# Mutating a minibinder against an Erysipelotrichaceae maturase

The target is a maturase from Erysipelotrichaceae, possibly just one domain of it.

Target sequence: MLEGKLKLKVNREKSKIVNLASNGGKFKYLGFGMGKRADGHYHIYAHMKSRKKCKEKLRIMTNRKRPGKFSDICREIKRSITGWINYYGVAELGSWRKEMGQWLRTRMRMIIWERWKKPRTKYRKLIGLGIPKQYAVMAANTRKGTCRAVHSTTVKRALSNRKLEEWGCPSASRDFESVHPEYSAVRLQFVF

Starting minibinder: SKEEELRSVKFILAFLKILYKRLKRQEKENGGDEMIEEAIKKAKKHIKLLEELKEQLEKEIAEQ

The predicted pose of the binder on its target:
Amino acid sequence: MLEGKLKLKVNREKSKIVNLASNGGKFKYLGFGMGKRADGHYHIYAHMKSRKKCKEKLRIMTNRKRPGKFSDICREIKRSITGWINYYGVAELGSWRKEMGQWLRTRMRMIIWERWKKPRTKYRKLIGLGIPKQYAVMAANTRKGTCRAVHSTTVKRALSNRKLEEWGCPSASRDFESVHPEYSAVRLQFVF
Amino acid sequence: SKEEELRSVKFILAFLKILYKRLKRQEKENGGDEMIEEAIKKAKKHIKLLEELKEQLEKEIAEQ
Repeated sequence: MLEGKLKLKVNREKSKIVNLASNGGKFKYLGFGMGKRADGHYHIYAHMKSRKKCKEKLRIMTNRKRPGKFSDICREIKRSITGWINYYGVAELGSWRKEMGQWLRTRMRMIIWERWKKPRTKYRKLIGLGIPKQYAVMAANTRKGTCRAVHSTTVKRALSNRKLEEWGCPSASRDFESVHPEYSAVRLQFVF
Repeated sequence: SKEEELRSVKFILAFLKILYKRLKRQEKENGGDEMIEEAIKKAKKHIKLLEELKEQLEKEIAEQ
């Protein structure tokens, strides 16, 4: 009675899963993408849609005019990244991991730069971060918008990756770590 | 071919076992949320399905 209904469900699910081999090796499952490379290796990656959702959530958290303690913002970001990596970290993230880290640091610099409001404040902060006076004057008096301003050499030197990490900002190499030993073993198992 | 299908099933099965183990660990450490609990249920269900499919394909290949 129920066995016939169960077998029908099993056959439909088997058809979905077996089609990985038959339909070009592309398959979305539980937010993961799966594929077969030209060299015959299978690989698993966080699906593009899942990666886009992660970025959108982080983008909302890093609005350049966001109020509140900077440390609280960093802590919220870290919790979000940790939760995402706890789920998707079994999969390959490739260059996206590095790109997300760079993008996030830019977002954090924008928050800081926006909070320093006046050129006099920006100058004083840059001096305190070790920037020579001539470069601090030029950067503090920029007419560029916040996004362009934080890409300058002077601002990136002042708000270095190390400085941002000291203030609690997520690290790309630490917080977006994706390689999982068990996944690597599975990949090696199916080399040919 | 049935050999290629078996290889694909074995790969997905191995991945699902790793994912299931990781999700169970996360559930223990942080408590479940609806997304994690649903993923665990789906992974467990599909592991059972793939074990059955693996056995069926192995039998069919042996009969060739």

Every structure and binding outcome described here comes from computational prediction, not from measurement.

## Ile12→Phe / Ala43→Val

This mutant outperforms the starting design in silico. On the binder's first helix, Ile12 touches only target Met34, while Phe12 keeps that contact and reaches Ile17, Phe27 and Tyr29. On the second helix, Val43 grazes target Tyr29 and Leu30, where alanine has no steady partner.

A flat, nonpolar ring plausibly fills this hydrophobic patch better, though the two mutations cannot be credited separately. Binder Glu4 loses its salt bridge to target Lys36, but the mutant still becomes the reference.

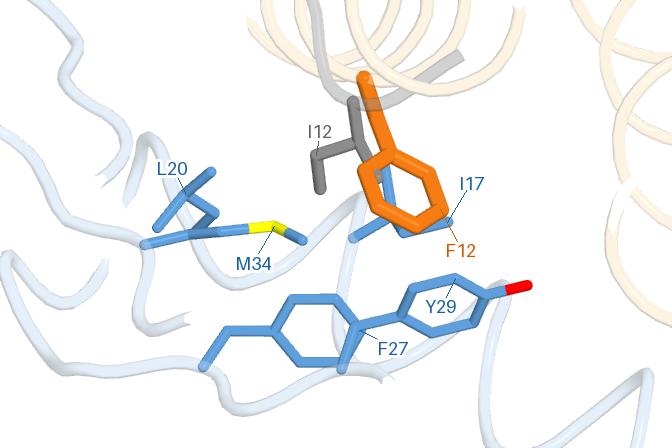
Ile12→Phe beside target Ile17, Phe27, Tyr29 and Met34, with the old side chain gray, the new one orange and target residues blue. Dashes in these pictures mark polar contacts in a single prediction; some don't hold up in repeat predictions, and the text doesn't count them.

## Phe12→Met / Leu19→Asn

The calculation strongly disfavors this pair and finds no reliable binding mode. In the reference, binder Phe12 sits in its hydrophobic patch and Leu19 rests on target Phe32. Methionine gives up the rigid ring and asparagine brings a polar amide to an aromatic surface, so either could be responsible. Neither is kept.

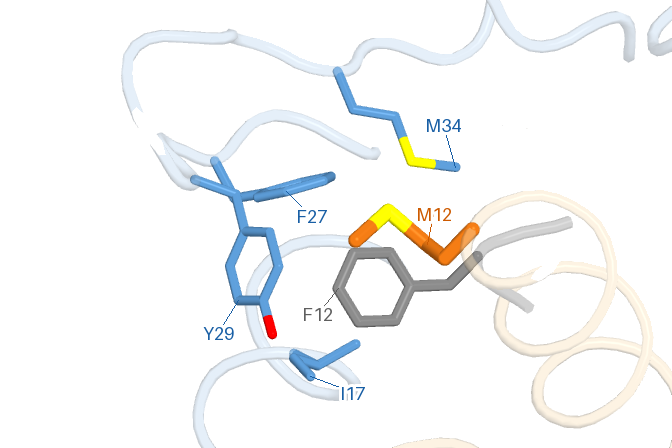
Phe12→Met with target Ile17, Phe27, Tyr29 and Met34.

## Ser8→Thr / Leu53→Tyr

These mutations are predicted to be tolerated, with no real gain. Binder Ser8 hydrogen-bonds to the backbone of target Ala21, whereas Thr8 bonds to Tyr42 and touches Ser22. On the second helix, position 53 trades target Lys14 for Val18. One set of contacts seems to substitute for another, and the reference stands.

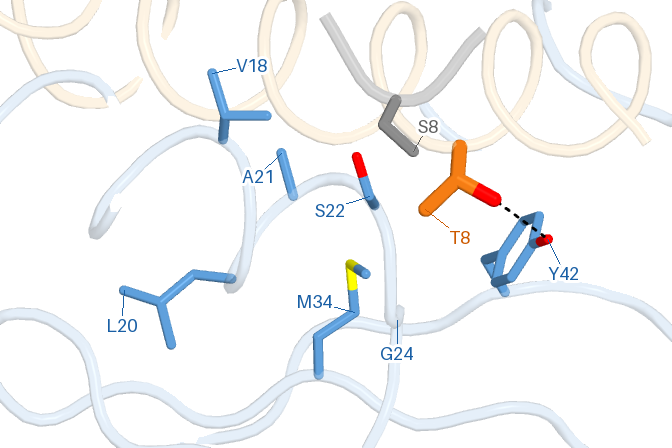
Ser8→Thr with target Ala21, Ser22, Tyr42 and their neighbors.

## Leu19→Ala / Leu23→Lys

This mutant underperforms badly in silico, and its placement on the target becomes uncertain. The two leucines lie a helical turn apart and cover target Phe32 and Tyr87, respectively. Alanine probably cannot reach as far, and lysine adds a charge to a nonpolar contact. Both leucines stay.

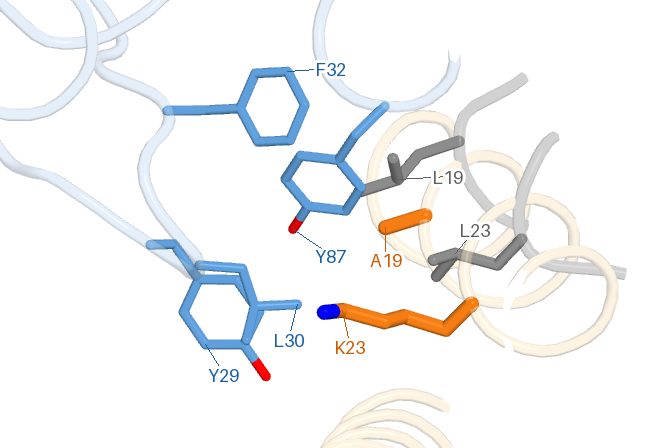
Leu19→Ala / Leu23→Lys with target Tyr29, Leu30, Phe32 and Tyr87.

## Gln26→Ile / Leu49→Ile

The calculation favors this pair. Near the end of the binder's first helix, Gln26 only brushes target Gly83 and Tyr87, while Ile26 sits against Asn86 and Tyr87. On the second helix, position 49 moves from target Val10 to Lys14 and Ile17. Binder Glu5 also gains a hydrogen bond to target Ser22, and Ser8 gains one to the Gly24 backbone.

Closer nonpolar packing at either mutated site could explain the gain. Both isoleucines join the reference.

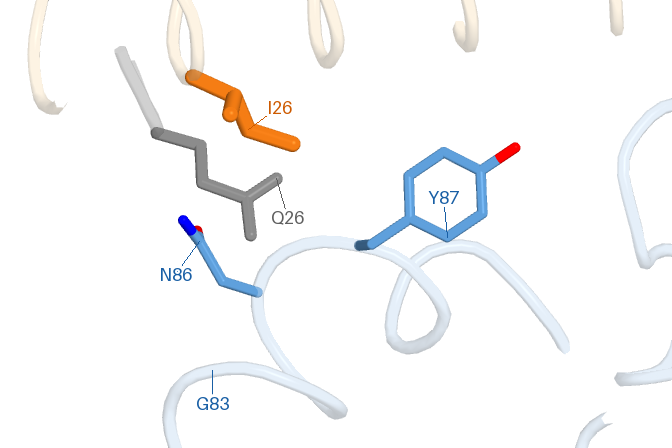
Gln26→Ile with target Gly83, Asn86 and Tyr87.

## Arg7→Tyr / Phe12→His

The predicted damage is severe, and no trustworthy complex emerges. In the reference, binder Arg7 lies against target Phe192, and Phe12 nestles among Ile17, Leu20, Ala21, Phe27 and Tyr29. Histidine keeps a ring, but its polar nitrogens are likely costly to bury there. Tyr7 may contribute too, and both are dropped.

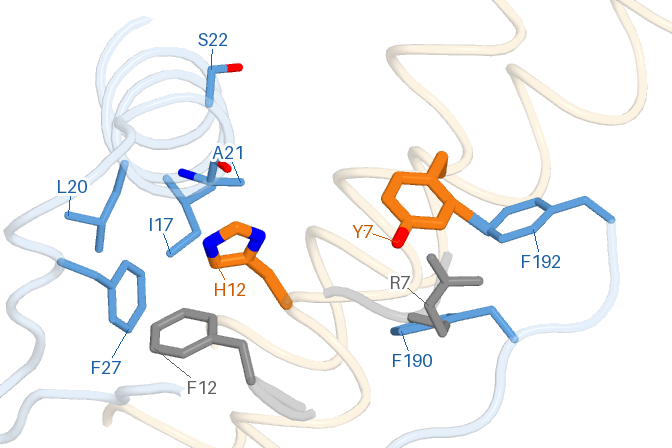
Arg7→Tyr / Phe12→His with target Ile17, Phe27, Phe192 and nearby residues.

## Ser8→Asn / Ala14→Pro

Here the mutant underperforms the reference in silico. Asn8 touches target Ala21 and Ser22 but lacks serine's hydrogen bonds to the Ala21 and Gly24 backbone. Pro14 meets target Phe190 just as alanine does, yet proline cannot donate a backbone hydrogen bond and may distort the first helix. The binder shifts, its Glu5 leaves target Ser22, and the pair is set aside.

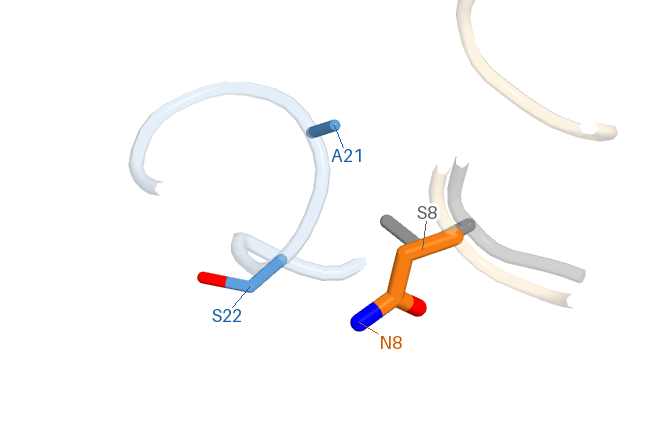
Ser8→Asn with target Ala21 and Ser22, the old binder overlaid on the new pose.

## Glu5→Asp / Arg22→Asp

Introducing these aspartates is predicted to be damaging. Binder Asp5 loses the hydrogen bond that the longer glutamate makes to target Ser22. Asp22 still touches target Val90 but gives up arginine's hydrogen bond to Asn86, and a carboxylate is probably a poor neighbor for valine. The binder also repositions, breaking Ser8's bonds to the target backbone. The reference is unchanged.

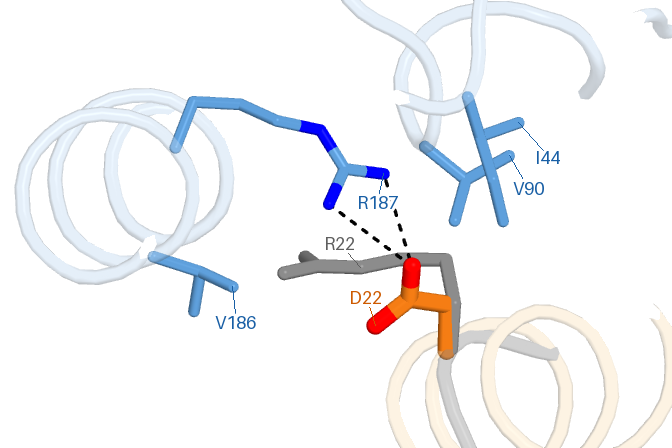
Arg22→Asp with target Ile44, Val90, Val186 and Arg187, the old binder overlaid on the new pose.

## Glu5→Val / Arg7→His

The calculation treats this mutant and the reference about equally. Binder Val5 stays against target Ser22 without a hydrogen bond, while His7 keeps target Phe192 and adds Tyr42. Ser8's bond to target Gly24 also disappears. These hydrogen bonds therefore look dispensable, unless the added packing offsets their loss. Neither mutation is adopted.

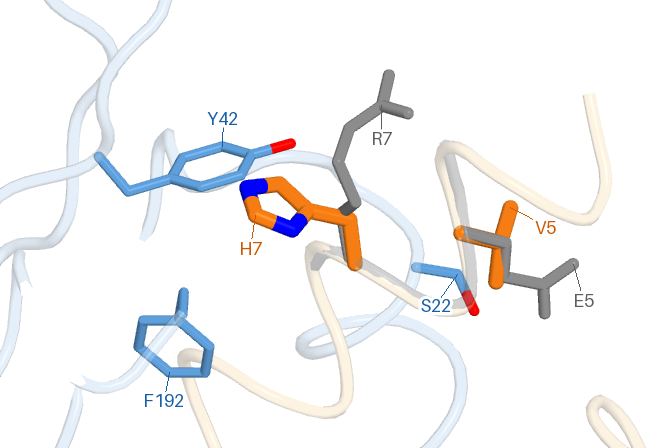
Glu5→Val / Arg7→His with target Ser22, Tyr42 and Phe192.

## Val9→Tyr / Leu23→Ile

This combination is disfavored by the calculation. Binder Tyr9 reaches only target Ala21, as valine does, so its bulk finds no new partner, and neighboring Glu5 loses target Ser22. Ile23 barely meets target Tyr87, perhaps because branching close to the backbone shortens its reach compared with leucine. Val9 and Leu23 remain.

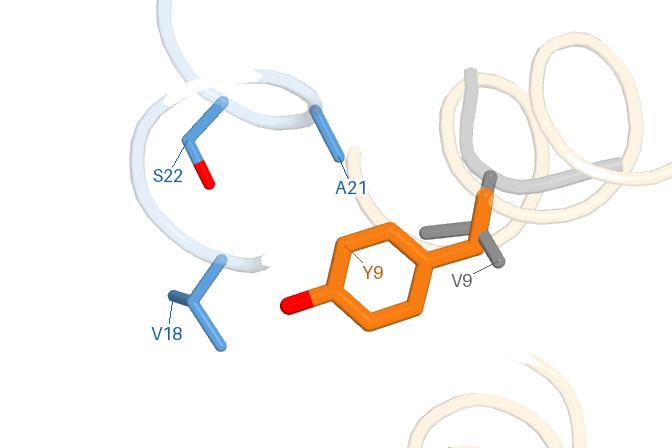
Val9→Tyr with target Val18, Ala21 and Ser22.

## Ala14→Val / Phe15→Met

In silico, the pair underperforms. Binder Phe15 rests on target Phe32 and Ile44. Met15 keeps Ile44 and reaches Met34, Tyr42 and Phe190, but leaves Phe32, while Val14 retains alanine's contact with Phe190. The binder moves, and Ser8 loses its bond to target Ala21.

The missing aromatic pairing or the extra bulk at position 14 may be unseating the helix, despite methionine's wider reach. Both mutations are discarded.

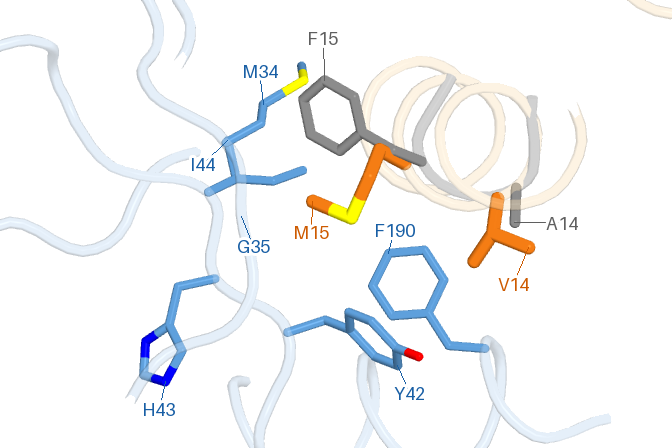
Ala14→Val / Phe15→Met with target Met34, Tyr42, Ile44 and Phe190, the old binder overlaid on the new pose.

## Glu4→Trp / Phe12→Tyr

The prediction is that these larger residues are damaging. Binder Glu4 only skims target Tyr42, and Trp4 finds no lasting partner. Tyr12 keeps target Leu20 and Ala21 and picks up Met34, but loses Ile17, Phe27 and Tyr29. The hydroxyl may prevent the ring from settling where phenylalanine does, though Trp4 could share the cost. The reference holds.

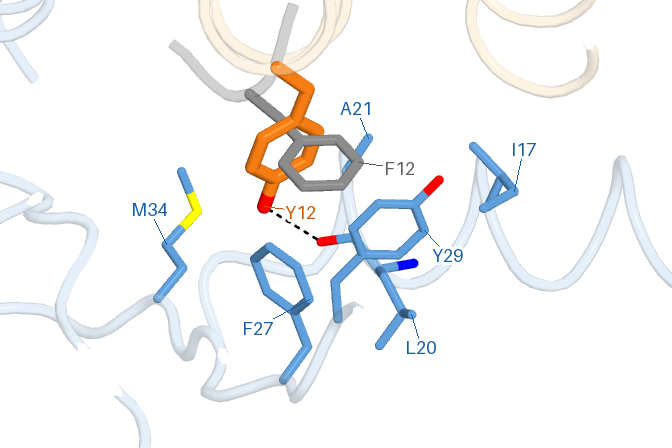
Phe12→Tyr with target Ile17, Leu20, Ala21, Phe27, Tyr29 and Met34.

## Leu23→Met / His46→Ser

The calculation disfavors this mutant. Binder Met23 preserves the contact with target Tyr87, so the clearer change is on the second helix. His46 hydrogen-bonds to target Glu13 and Tyr29 and leans on Ile17, whereas Ser46 keeps only Tyr29. Serine appears too small to bridge these residues, and neither mutation is carried forward.

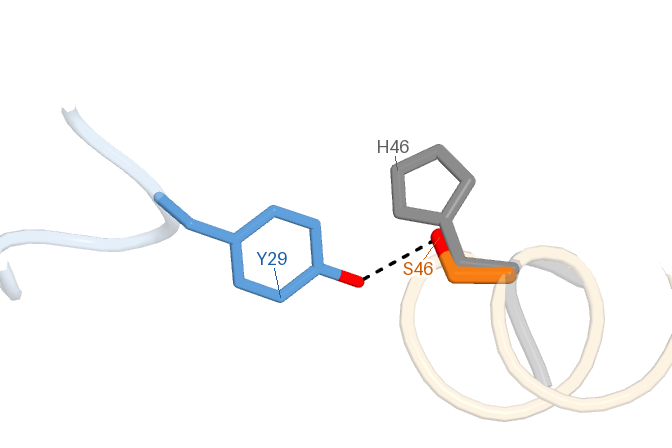
His46→Ser with target Tyr29, the old binder overlaid on the new pose.

## Ser8→Gln / Phe12→Asn

A large loss is predicted for these two amides. Binder Gln8 gives up serine's hydrogen bonds and merely grazes target Val18 and Ala21. Asn12 bonds to the backbone of target Ile17 and Val18 and touches Leu20, but abandons Phe27 and Tyr29 as the binder shifts. The new polar contacts apparently cannot replace the buried ring and serine's bonds. Ser8 and Phe12 stay.

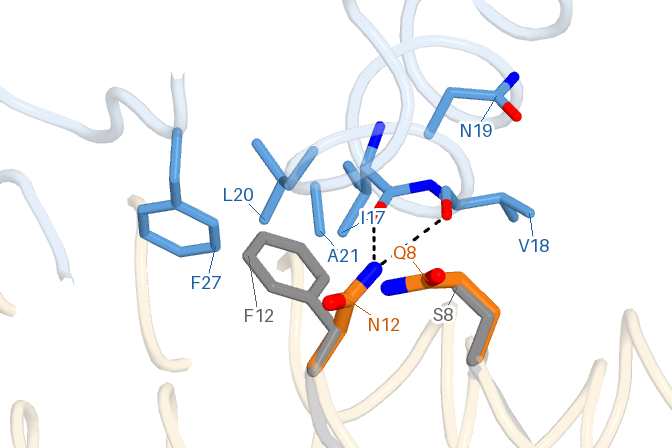
Ser8→Gln / Phe12→Asn with target Ile17, Val18, Leu20, Ala21 and Phe27, the old binder overlaid on the new pose.

## Arg22→Leu / Ala39→Lys

This pair is predicted to be advantageous. Binder Leu22 forfeits arginine's hydrogen bond to target Asn86, but keeps Val90 and adds Tyr87 and Tyr183. Nearby, binder Ile18 and Lys21 also reach Tyr183, and Ala14 meets target Leu188. On the second helix, Lys39 lightly touches target Leu30 and Tyr87, where alanine has no steady contact.

A nonpolar side chain plausibly suits this site between valine and tyrosines, although Lys39 may help as well. The mutant becomes the reference.

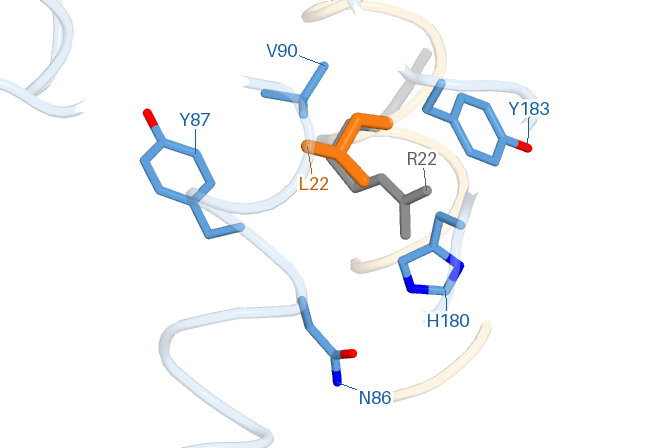
Arg22→Leu with target Asn86, Tyr87, Val90, His180 and Tyr183.

## Phe12→Tyr / His46→Trp

This mutant underperforms by a wide margin in silico. Binder Tyr12 touches target Phe27 and Met34 but loses Ile17, Ala21 and Tyr29. Trp46 lies against target Lys26, giving up histidine's hydrogen bonds to Glu13 and Tyr29 and its packing on Ile17, and the binder shifts.

Both original residues grip target Ile17 and Tyr29, so enlarging them together probably loosens that site from both helices. Neither mutation is kept.

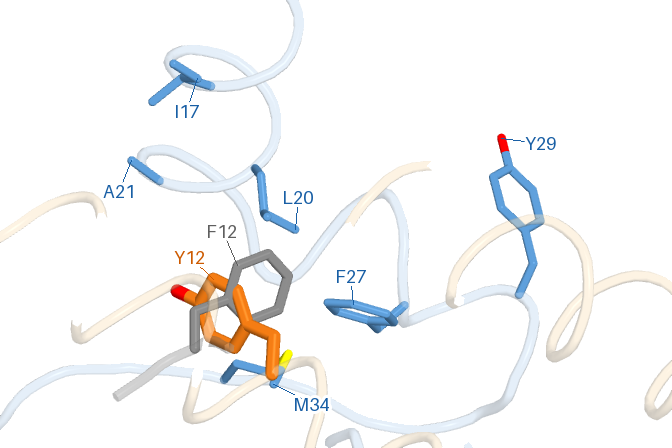
Phe12→Tyr with target Ile17, Leu20, Ala21, Phe27, Tyr29 and Met34.

## The resulting design

The best design carries Ile12→Phe / Arg22→Leu / Gln26→Ile / Ala39→Lys / Ala43→Val / Leu49→Ile. It far outperforms the starting design in silico, and its interface is predicted with confidence.

Final sequence: SKEEELRSVKFFLAFLKILYKLLKRIEKENGGDEMIEEKIKKVKKHIKILEELKEQLEKEIAEQ

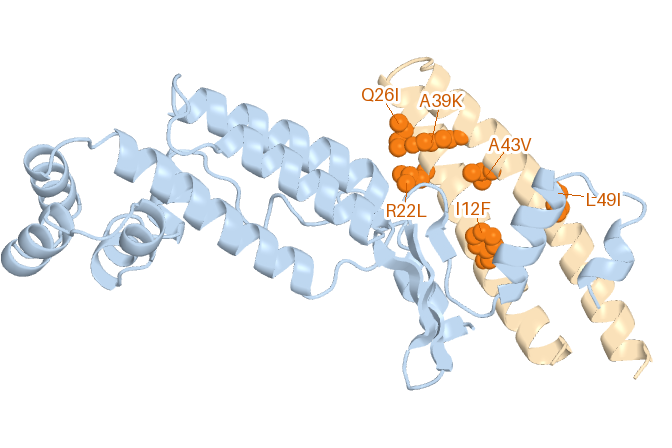
The whole final complex, with the target pale blue, the binder pale orange and side chains that differ from the start as orange spheres.

## What this target wants from a binder

The predictions favor a hydrophobic face along the binder's first helix, though every mutation comes paired with another, so individual roles are inferred. Phe12 fits against target Ile17, Ala21, Phe27 and Tyr29, and every mutant that replaces it is disfavored. Binder Phe11, never mutated, spans target Met34, Tyr42, Ile44, Leu188 and Phe192, while Phe15 covers Phe32 and Ile44. Further along, leucines at binder positions 19, 22 and 23 suit the surface formed by target Phe32, Tyr87, Val90 and Tyr183.

The calculations also favor small residues at binder positions 8 and 14: serine or threonine at the former, where a hydroxyl can bond to the target, and alanine at the latter. On the second helix, they favor His46 bridging target Glu13 and Tyr29, flanked by nonpolar Val43 and Ile49. Binder Lys45 and Glu52 add modelled salt bridges to target Glu13 and Lys14, and positions 5, 7 and 53 accept some variation.

The predictions argue against polar or charged replacements at binder positions 12, 19, 22 and 23, proline within the first helix, a much smaller or larger residue at 46, and added bulk that finds no new partner.